# Fitting a nanobody to the helices and loops of a DUF2591 protein

A surface that mixes aromatic and aliphatic side chains with charged groups sets a binder two tasks: covering the nonpolar patches, and finding partners for the polar atoms buried along with them. A nanobody (VHH) faced this problem on a DUF2591 domain-containing protein from Gammaproteobacteria. Every structure and binding effect described here was computed, not measured.

Target sequence: MNVATLEGKQLDYWMYQHACGVLETKVSQAEFESGYAAGKFQFTEDKALLVDLMENYTINVQRLAGEWLASTSGHSYYADTPLVACIRLVVALTFGNTVKED

Starting nanobody: ELQLVESGGGLVQAGGSLTVSCAASGSLLHYPSLGWSRQAPGKERELVAEILFRFYKWYADTVKGRFTISRDNAKNTLYLQMNSLKPEDTAMYYCAAAKGDGVDVSDYEYWGQGTQVTVSG

Predicted structure:
Amino acid sequence: MNVATLEGKQLDYWMYQHACGVLETKVSQAEFESGYAAGKFQFTEDKALLVDLMENYTINVQRLAGEWLASTSGHSYYADTPLVACIRLVVALTFGNTVKED
Amino acid sequence: ELQLVESGGGLVQAGGSLTVSCAASGSLLHYPSLGWSRQAPGKERELVAEILFRFYKWYADTVKGRFTISRDNAKNTLYLQMNSLKPEDTAMYYCAAAKGDGVDVSDYEYWGQGTQVTVSG
């Protein structure tokens, strides 16, 4: 799957896997599903997360050509919202521009 | 081993505010998952607020909009600011830390002894 097309719960799951890598913990789809049902790991719905992502990953966000561009260190991703653009960028920095379905 | 000590609990009137604190014996930066839980008499311990993955904040629906979790890394202290308190918020409040994810209470490795919050009226 192309990271540039990930959105919603699919993008949330890859962001969860990124976060598990940061924690050096094993990825568990069962734990993700349980947390997601409790309202956790819904990164793409959490607008307050945007500033935290920009600060933690040194991301620039700008409006460009009717979309939002998130960029850092020569890498960039577009989306309809600045939050989704940042999350796509973070996922791609970890896993590359294409990801496999678990 | 990490030691956690809560303080700032007490008696408060309904609609009031209170901040509880959790002092850590070491750097909270080593623990990506930090949380506050509470346990009322006759009930199981429940998570109410968390910082996960070092930055992602989560709140239980029962406290969302009223409670704010924060930390001060220089002081190795975790905070829970509680506003618009209700009698239902009466509980022993515990802070917790883990190196793994914080999906539920069983994921937390270190716990404090708790601080009592009592909301009257």

Numbering runs sequentially along each chain and follows no antibody scheme. Residues belong to the nanobody unless identified as the target's.

## CDR3 and CDR2 around target Lys40 and Phe41

The first variant, D101F+G102A+V103G, altered CDR3. Asp101 had hydrogen-bonded to target Tyr16 while lying near the like charge of target Glu31. The backbones of Gly102 and Val103 had bonded to target Lys40, with the valine also resting against target Glu31 and Phe41. Predicted binding was reduced. No reliable pose emerged, though losing the valine side chain may have left the loop less well supported.

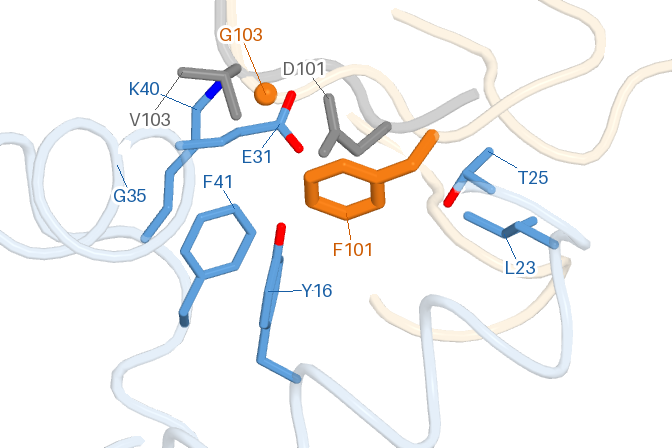
D101F and V103G near target Tyr16, Glu31, Lys40 and Phe41, with old side chains gray, new ones orange and target residues blue. These views use one predicted model apiece and draw its polar contacts as dashes; the text counts only contacts that most of the models share.

F53L+G100A+V103E was also made from the start. Phe53 in CDR2 had nestled among target Tyr16, Ala19, Leu23, Phe41 and Phe43, Gly100 had grazed target Leu23 and Thr25, and Val103 had adjoined target Glu31. The variant ranked worse, and its placement was uncertain. A carboxylate near target Glu31 could have been repelled, and leucine may have filled the phenylalanine's space poorly.

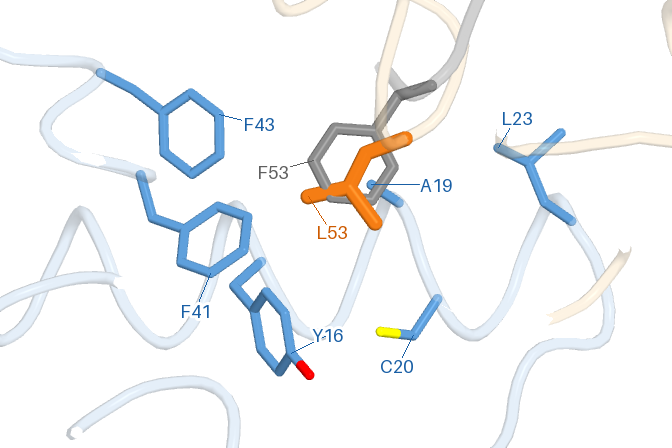
F53L among target Tyr16, Ala19, Leu23, Phe41 and Phe43.

F55H+Y56H exchanged two CDR2 rings. Phe55 had covered target Leu49 and Leu53, while Tyr56 had touched target Phe41, Phe43 and Asp46 and bonded to the backbone of that Phe41. The modelled interaction got stronger, making this the best design so far. His55 hydrogen-bonded to target Asp52, and His56 kept the tyrosine's contacts while adding a bond to target Asp46. Leu52 also gained contact with target Lys40 and Phe41, and Phe53 with target Cys20. Histidine plausibly suited these acidic neighbours as a hydrogen-bond donor, although neither mutation was tested alone.

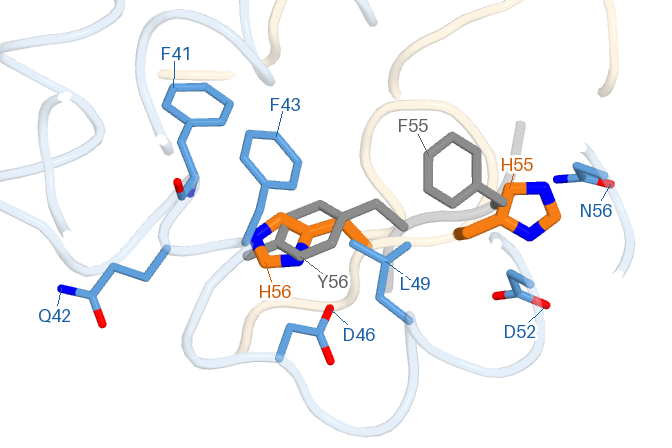
Y56H and F55H beside target Phe41, Phe43, Asp46 and Asp52.

On that background came H56Y+D101Y. His56 had bonded to target Asp46 and Phe41, and Asp101 had bonded to target Tyr16 while touching target Glu31 and Phe41. The variant was expected to be a much weaker binder. It had no dependable pose, so the contacts could not explain why.

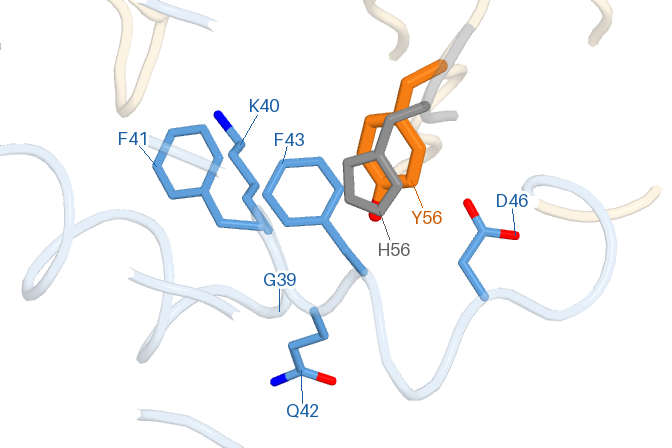
H56Y with target Lys40, Phe41, Phe43 and Asp46.

E50R+V103A+D104N changed three neighbours of target Lys40. Glu50 had formed a salt bridge with it, Asp104 had brushed it, and Val103 had bonded to it through the backbone while contacting target Glu31, Ser34, Gly35 and Phe41. Predicted binding fell sharply. No clear arrangement was found, but replacing a salt bridge with two facing positive charges was a likely cost.

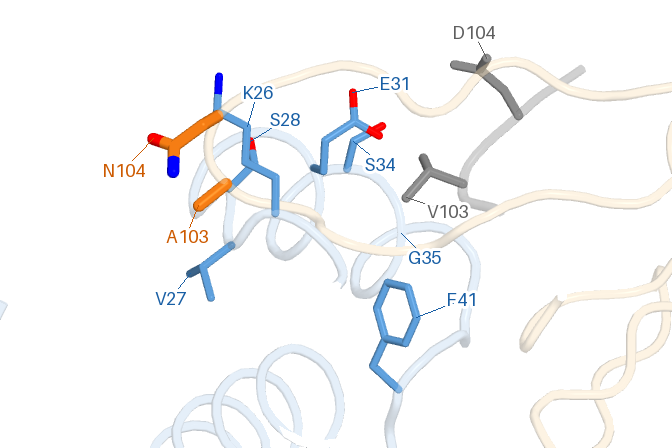
V103A and D104N laid onto the earlier design's pose, near target Glu31, Ser34, Gly35 and Phe41.

H55V+W58F+D101Y replaced three hydrogen-bonding side chains. His55 had bonded to target Asp52 and Asp101 to target Tyr16, while Trp58 had bonded to the backbone of target Ala38 and leaned on target Lys40. By the model, this variant was far less likely to bind, and it could not be placed reliably. Valine and phenylalanine cannot make side-chain hydrogen bonds, which may have contributed.

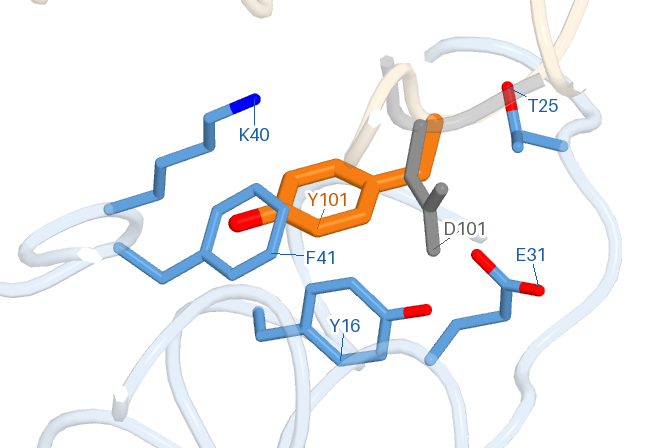
D101Y laid onto the earlier design's pose, near target Tyr16, Glu31 and Phe41.

## The target helix from Met15 to Cys20

F53R+H56Y+D101Y put a charged residue where Phe53 had met target Tyr16, Ala19, Cys20, Leu23, Phe41 and Phe43. It also replaced His56 and Asp101, the respective partners of target Asp46 and Tyr16. Predicted binding improved, and all three mutations were carried forward.

The nanobody shifted on the target. Tyr56 now lay among target Met15, His18, Ala19, Phe43, Leu49 and Leu53, hydrogen-bonding to that histidine, while Tyr101 covered target Tyr16, Cys20, Thr25, Lys26 and Val27. Arg53 only skimmed target Ala19, Cys20 and Gly21. Leu52 left target Lys40 and met target Tyr16, Ala19 and Cys20, Arg54 lost its packing against target Leu23, and His55 lost its packing against target Asp52.

Only F53R separated this variant from H56Y+D101Y, so it made the difference in that setting. With so little contact of its own, arginine probably acted by permitting a pose in which both tyrosines fitted.

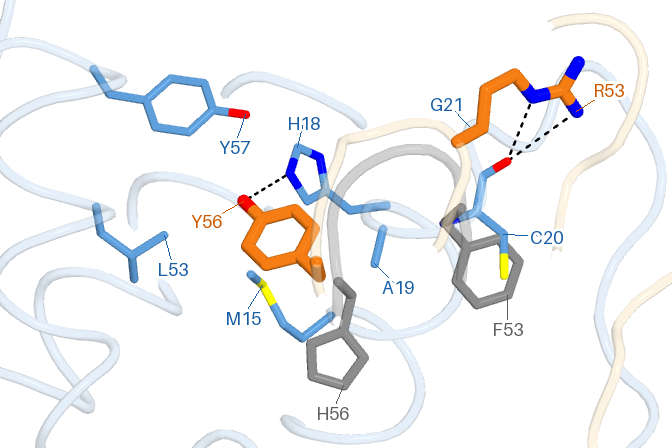
H56Y and F53R near target Met15, His18, Ala19 and Cys20, with the old binder laid onto the new pose.

Y56V+W58G+V103L followed. Tyr56 had occupied its new site by target His18, Trp58 had rested on target Lys40, and Val103 had touched target Glu31 and bonded to the same lysine. The modelled interaction got much weaker, with no settled pose. Removing two large rings probably sacrificed packing that valine and glycine could not supply.

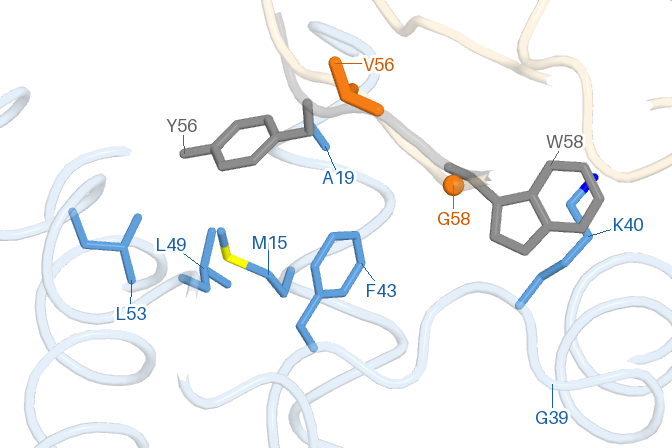
Y56V and W58G laid onto the earlier design's pose, near target Met15, Lys40, Phe43 and Leu49.

R53G+Y101F removed the side chain that had skimmed target Ala19 to Gly21, along with the hydroxyl of the ring lying against target Tyr16 and Thr25 to Val27. It ranked far worse, and its geometry was unresolved. Glycine may have loosened CDR2, or the hydroxyl may have mattered, but the pair did not separate these possibilities.

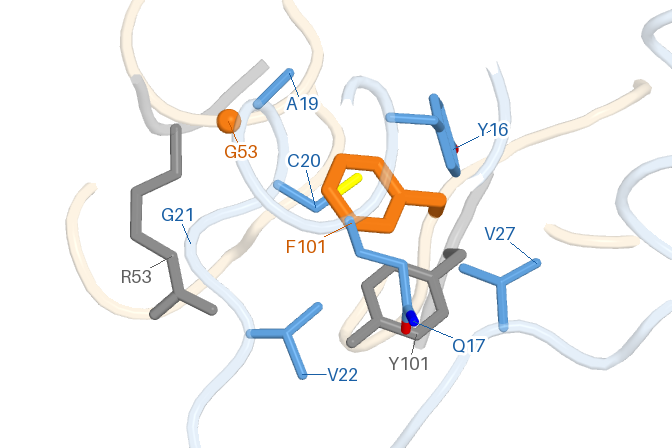
Y101F and R53G laid onto the earlier design's pose, near target Tyr16, Cys20, Gly21 and Val27.

H30S+W58I+G102A spanned all three CDRs. His30 had made no lasting target contact, Trp58 had leaned on target Lys40, and Gly102 had lightly touched target Tyr16, Lys40 and Phe41. The variant was expected to be a much stronger binder and became the best design so far. Ile58 packed against both Lys40 and Phe41 of the target, the Ala102 backbone bonded to target Tyr16, and Ser30 found no regular partner. Isoleucine may have fitted the shifted pose better, and alanine may have steadied CDR3, but the gain belonged to the set. G102A had, after all, also appeared in a variant that ranked worse.

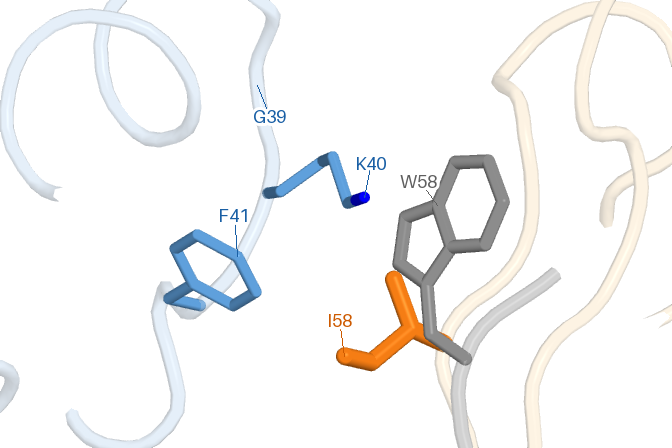
W58I beside target Gly39, Lys40 and Phe41.

## CDR2 against target His18 and Ala19

R54L+H55Y+Y56F changed three consecutive residues. Arg54 had lain along target His18, Ala19 and Gly21, with a backbone-to-backbone bond to that alanine. His55 by now bonded to target Asn56, and Tyr56 to target His18. Predicted binding was greatly reduced. No trustworthy pose was available, but losing the tyrosine hydroxyl and altering its polar neighbours could have disrupted this run of hydrogen bonds.

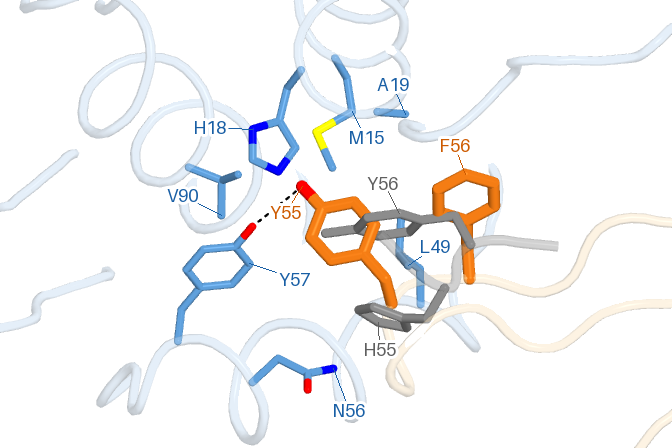
Y56F and H55Y with target Met15, His18, Leu49 and Asn56.

R53F+R54T+H55Y left Tyr56 in place. Arg53 had bonded to the backbone of target Cys20, Arg54 to that of target Ala19, and His55 to target Asn56. The model rated this variant far less likely to bind and gave it no definite position. Restoring Phe53 may have opposed the shifted pose, consistent with the earlier result for both tyrosines alongside that phenylalanine.

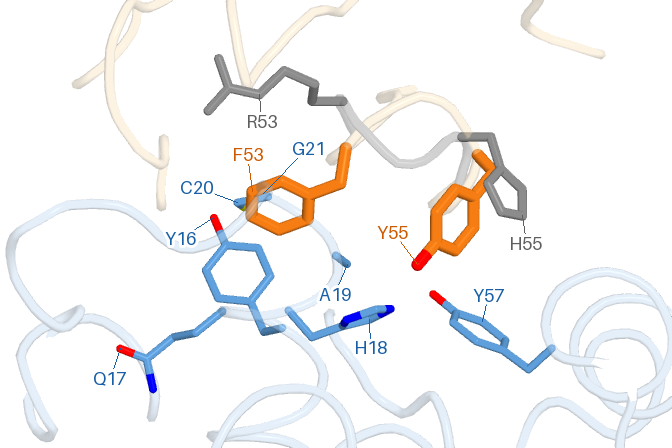
R53F and H55Y laid onto the earlier design's pose, near target His18, Ala19, Cys20 and Tyr57.

## CDR3 beside target Tyr16

In Y56V+G100L+A102Y, one side chain shrank and two grew. Tyr56 had filled the site by target Met15 and Phe43, Gly100 had grazed target Leu23, and the Ala102 backbone had bonded to target Tyr16. The variant ranked far worse and lacked a convincing pose. An underfilled site at position 56 and crowding in CDR3 were both plausible causes.

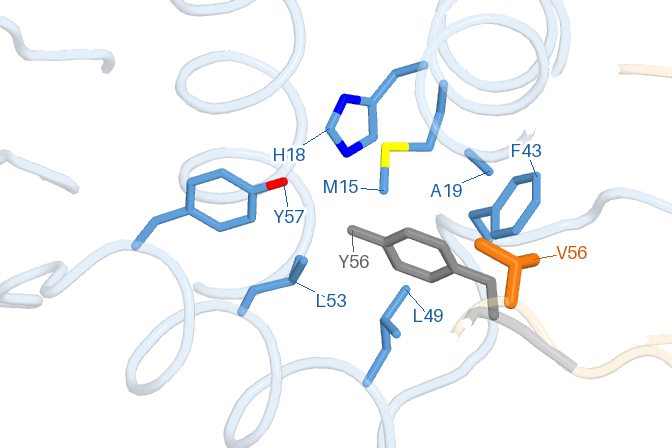
Y56V laid onto the earlier design's pose, among target Met15, His18, Phe43, Leu49 and Leu53.

Y101M+A102I was confined to CDR3. Tyr101 had contacted target Tyr16, Gln17, Cys20, Leu23, Lys26 and Val27 and bonded to the backbone of target Thr25, while Ala102 had bonded to target Tyr16. The modelled interaction weakened greatly, leaving the new contacts uncertain. Methionine probably could not replace the ring and hydroxyl, and branched isoleucine may have strained the loop.

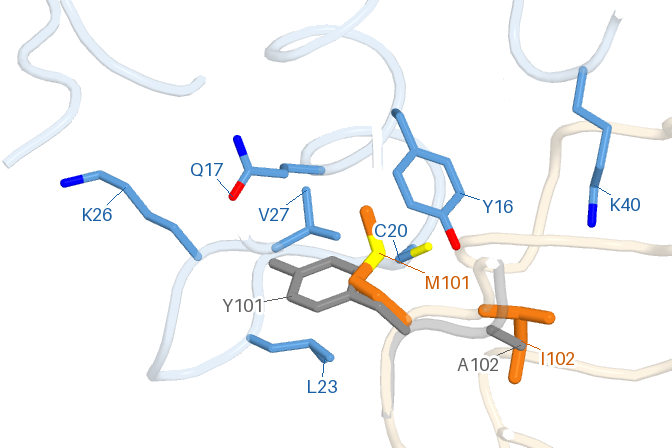
Y101M and A102I laid onto the earlier design's pose, near target Tyr16, Cys20, Leu23 and Val27.

## Contacts near target Cys20 and Lys40

R54P+I58V altered the arginine lying along target His18, Ala19 and Gly21 and the isoleucine touching target Lys40 and Phe41. A much weaker binder was predicted, with no secure placement. Proline restricts the backbone and lacks an amide hydrogen, so it may have disturbed the bond to target Ala19, while valine offered less reach.

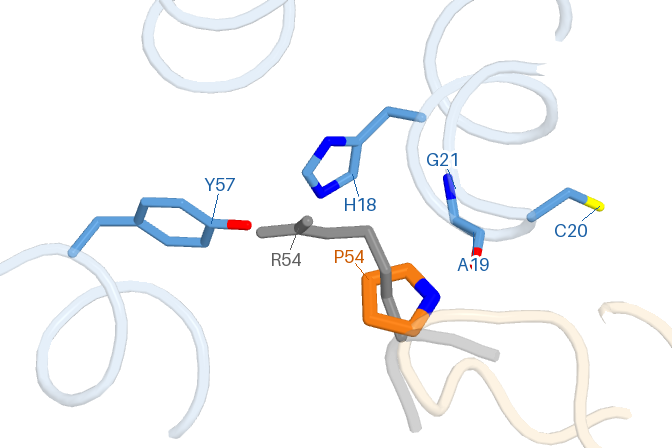
R54P laid onto the earlier design's pose, beside target His18, Ala19 and Gly21.

P32L+H55V+D107F involved each CDR. Pro32 had sat against target Cys20 and Leu23, His55 had bonded to target Asn56, and Asp107 had lain near the like-charged target Glu31. Predicted binding dropped steeply, and the pose was indeterminate. Any relief of charge repulsion was apparently outweighed, perhaps by reshaping CDR1 or losing the histidine's bond.

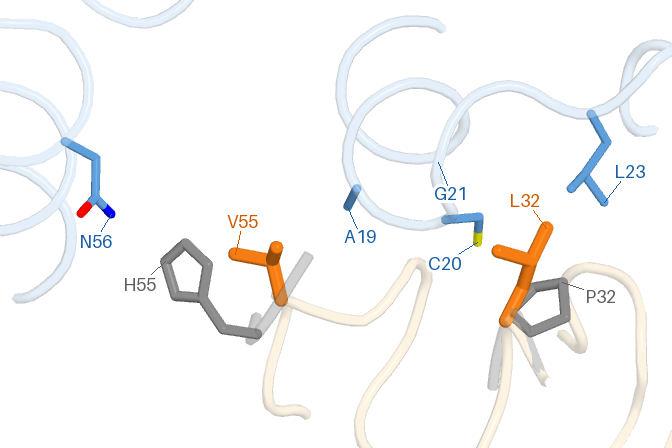
P32L and H55V laid onto the earlier design's pose, near target Cys20, Leu23 and Asn56.

R53Q+Y56F+I58V made fairly conservative exchanges. Arg53 had bonded to the backbone of target Cys20, Tyr56 had bonded to target His18, and Ile58 had covered target Lys40 and Phe41. By the model, binding became far less likely. No reliable structure showed why, though several small losses in hydrogen bonding and packing may have added up.

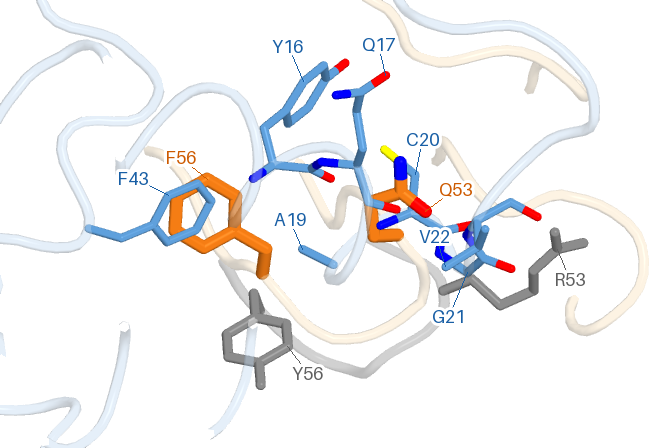
Y56F and R53Q laid onto the earlier design's pose, near target Ala19, Cys20, Gly21 and Phe43.

## The whole interface

The best design overall was the one produced by H30S+W58I+G102A. It differed from the start by H30S+F53R+F55H+W58I+D101Y+G102A, with position 56 having returned to tyrosine. It ranked far better than the start, and its interface was predicted with confidence.

Final nanobody: ELQLVESGGGLVQAGGSLTVSCAASGSLLSYPSLGWSRQAPGKERELVAEILRRHYKIYADTVKGRFTISRDNAKNTLYLQMNSLKPEDTAMYYCAAAKGYAVDVSDYEYWGQGTQVTVSG

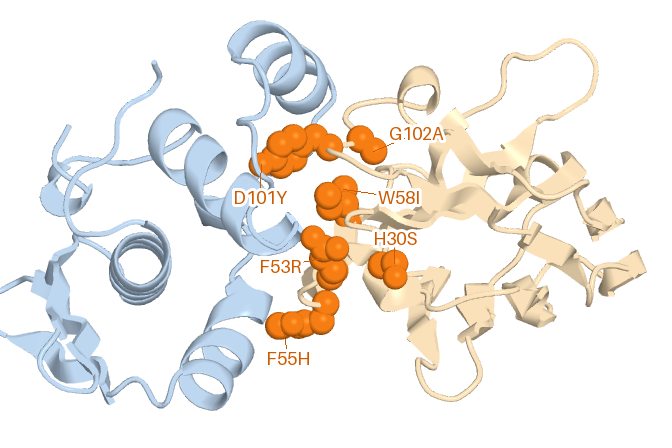
The final complex, with the target pale blue, the nanobody pale orange and side chains that differ from the start as orange spheres.

The predictions favored two tyrosines that combined broad packing with a hydrogen bond: Tyr56 in the largely nonpolar site by target His18, and Tyr101 between target Tyr16 and the loop carrying target Thr25. This pair was favored with arginine at position 53 and disfavored with phenylalanine there.

Around them, the preferred design placed Pro32, Leu52 and Arg54 against the target helix ending at Cys20, and a hydrogen-bonding histidine at position 55 by target Asn56. A small alanine at 102 offered its backbone to target Tyr16. Aliphatic Ile58 and Val103 flanked target Lys40 and Phe41, and acidic Glu50 paired with that lysine.

The predictions argued against combinations that shrank either tyrosine or removed its hydroxyl in this pose, put bulk at 100 or 102, introduced proline at 54, or set like charges beside target Lys40 or Glu31. Because the mutations came in groups, these preferences apply most securely to the combinations and poses in which they were seen.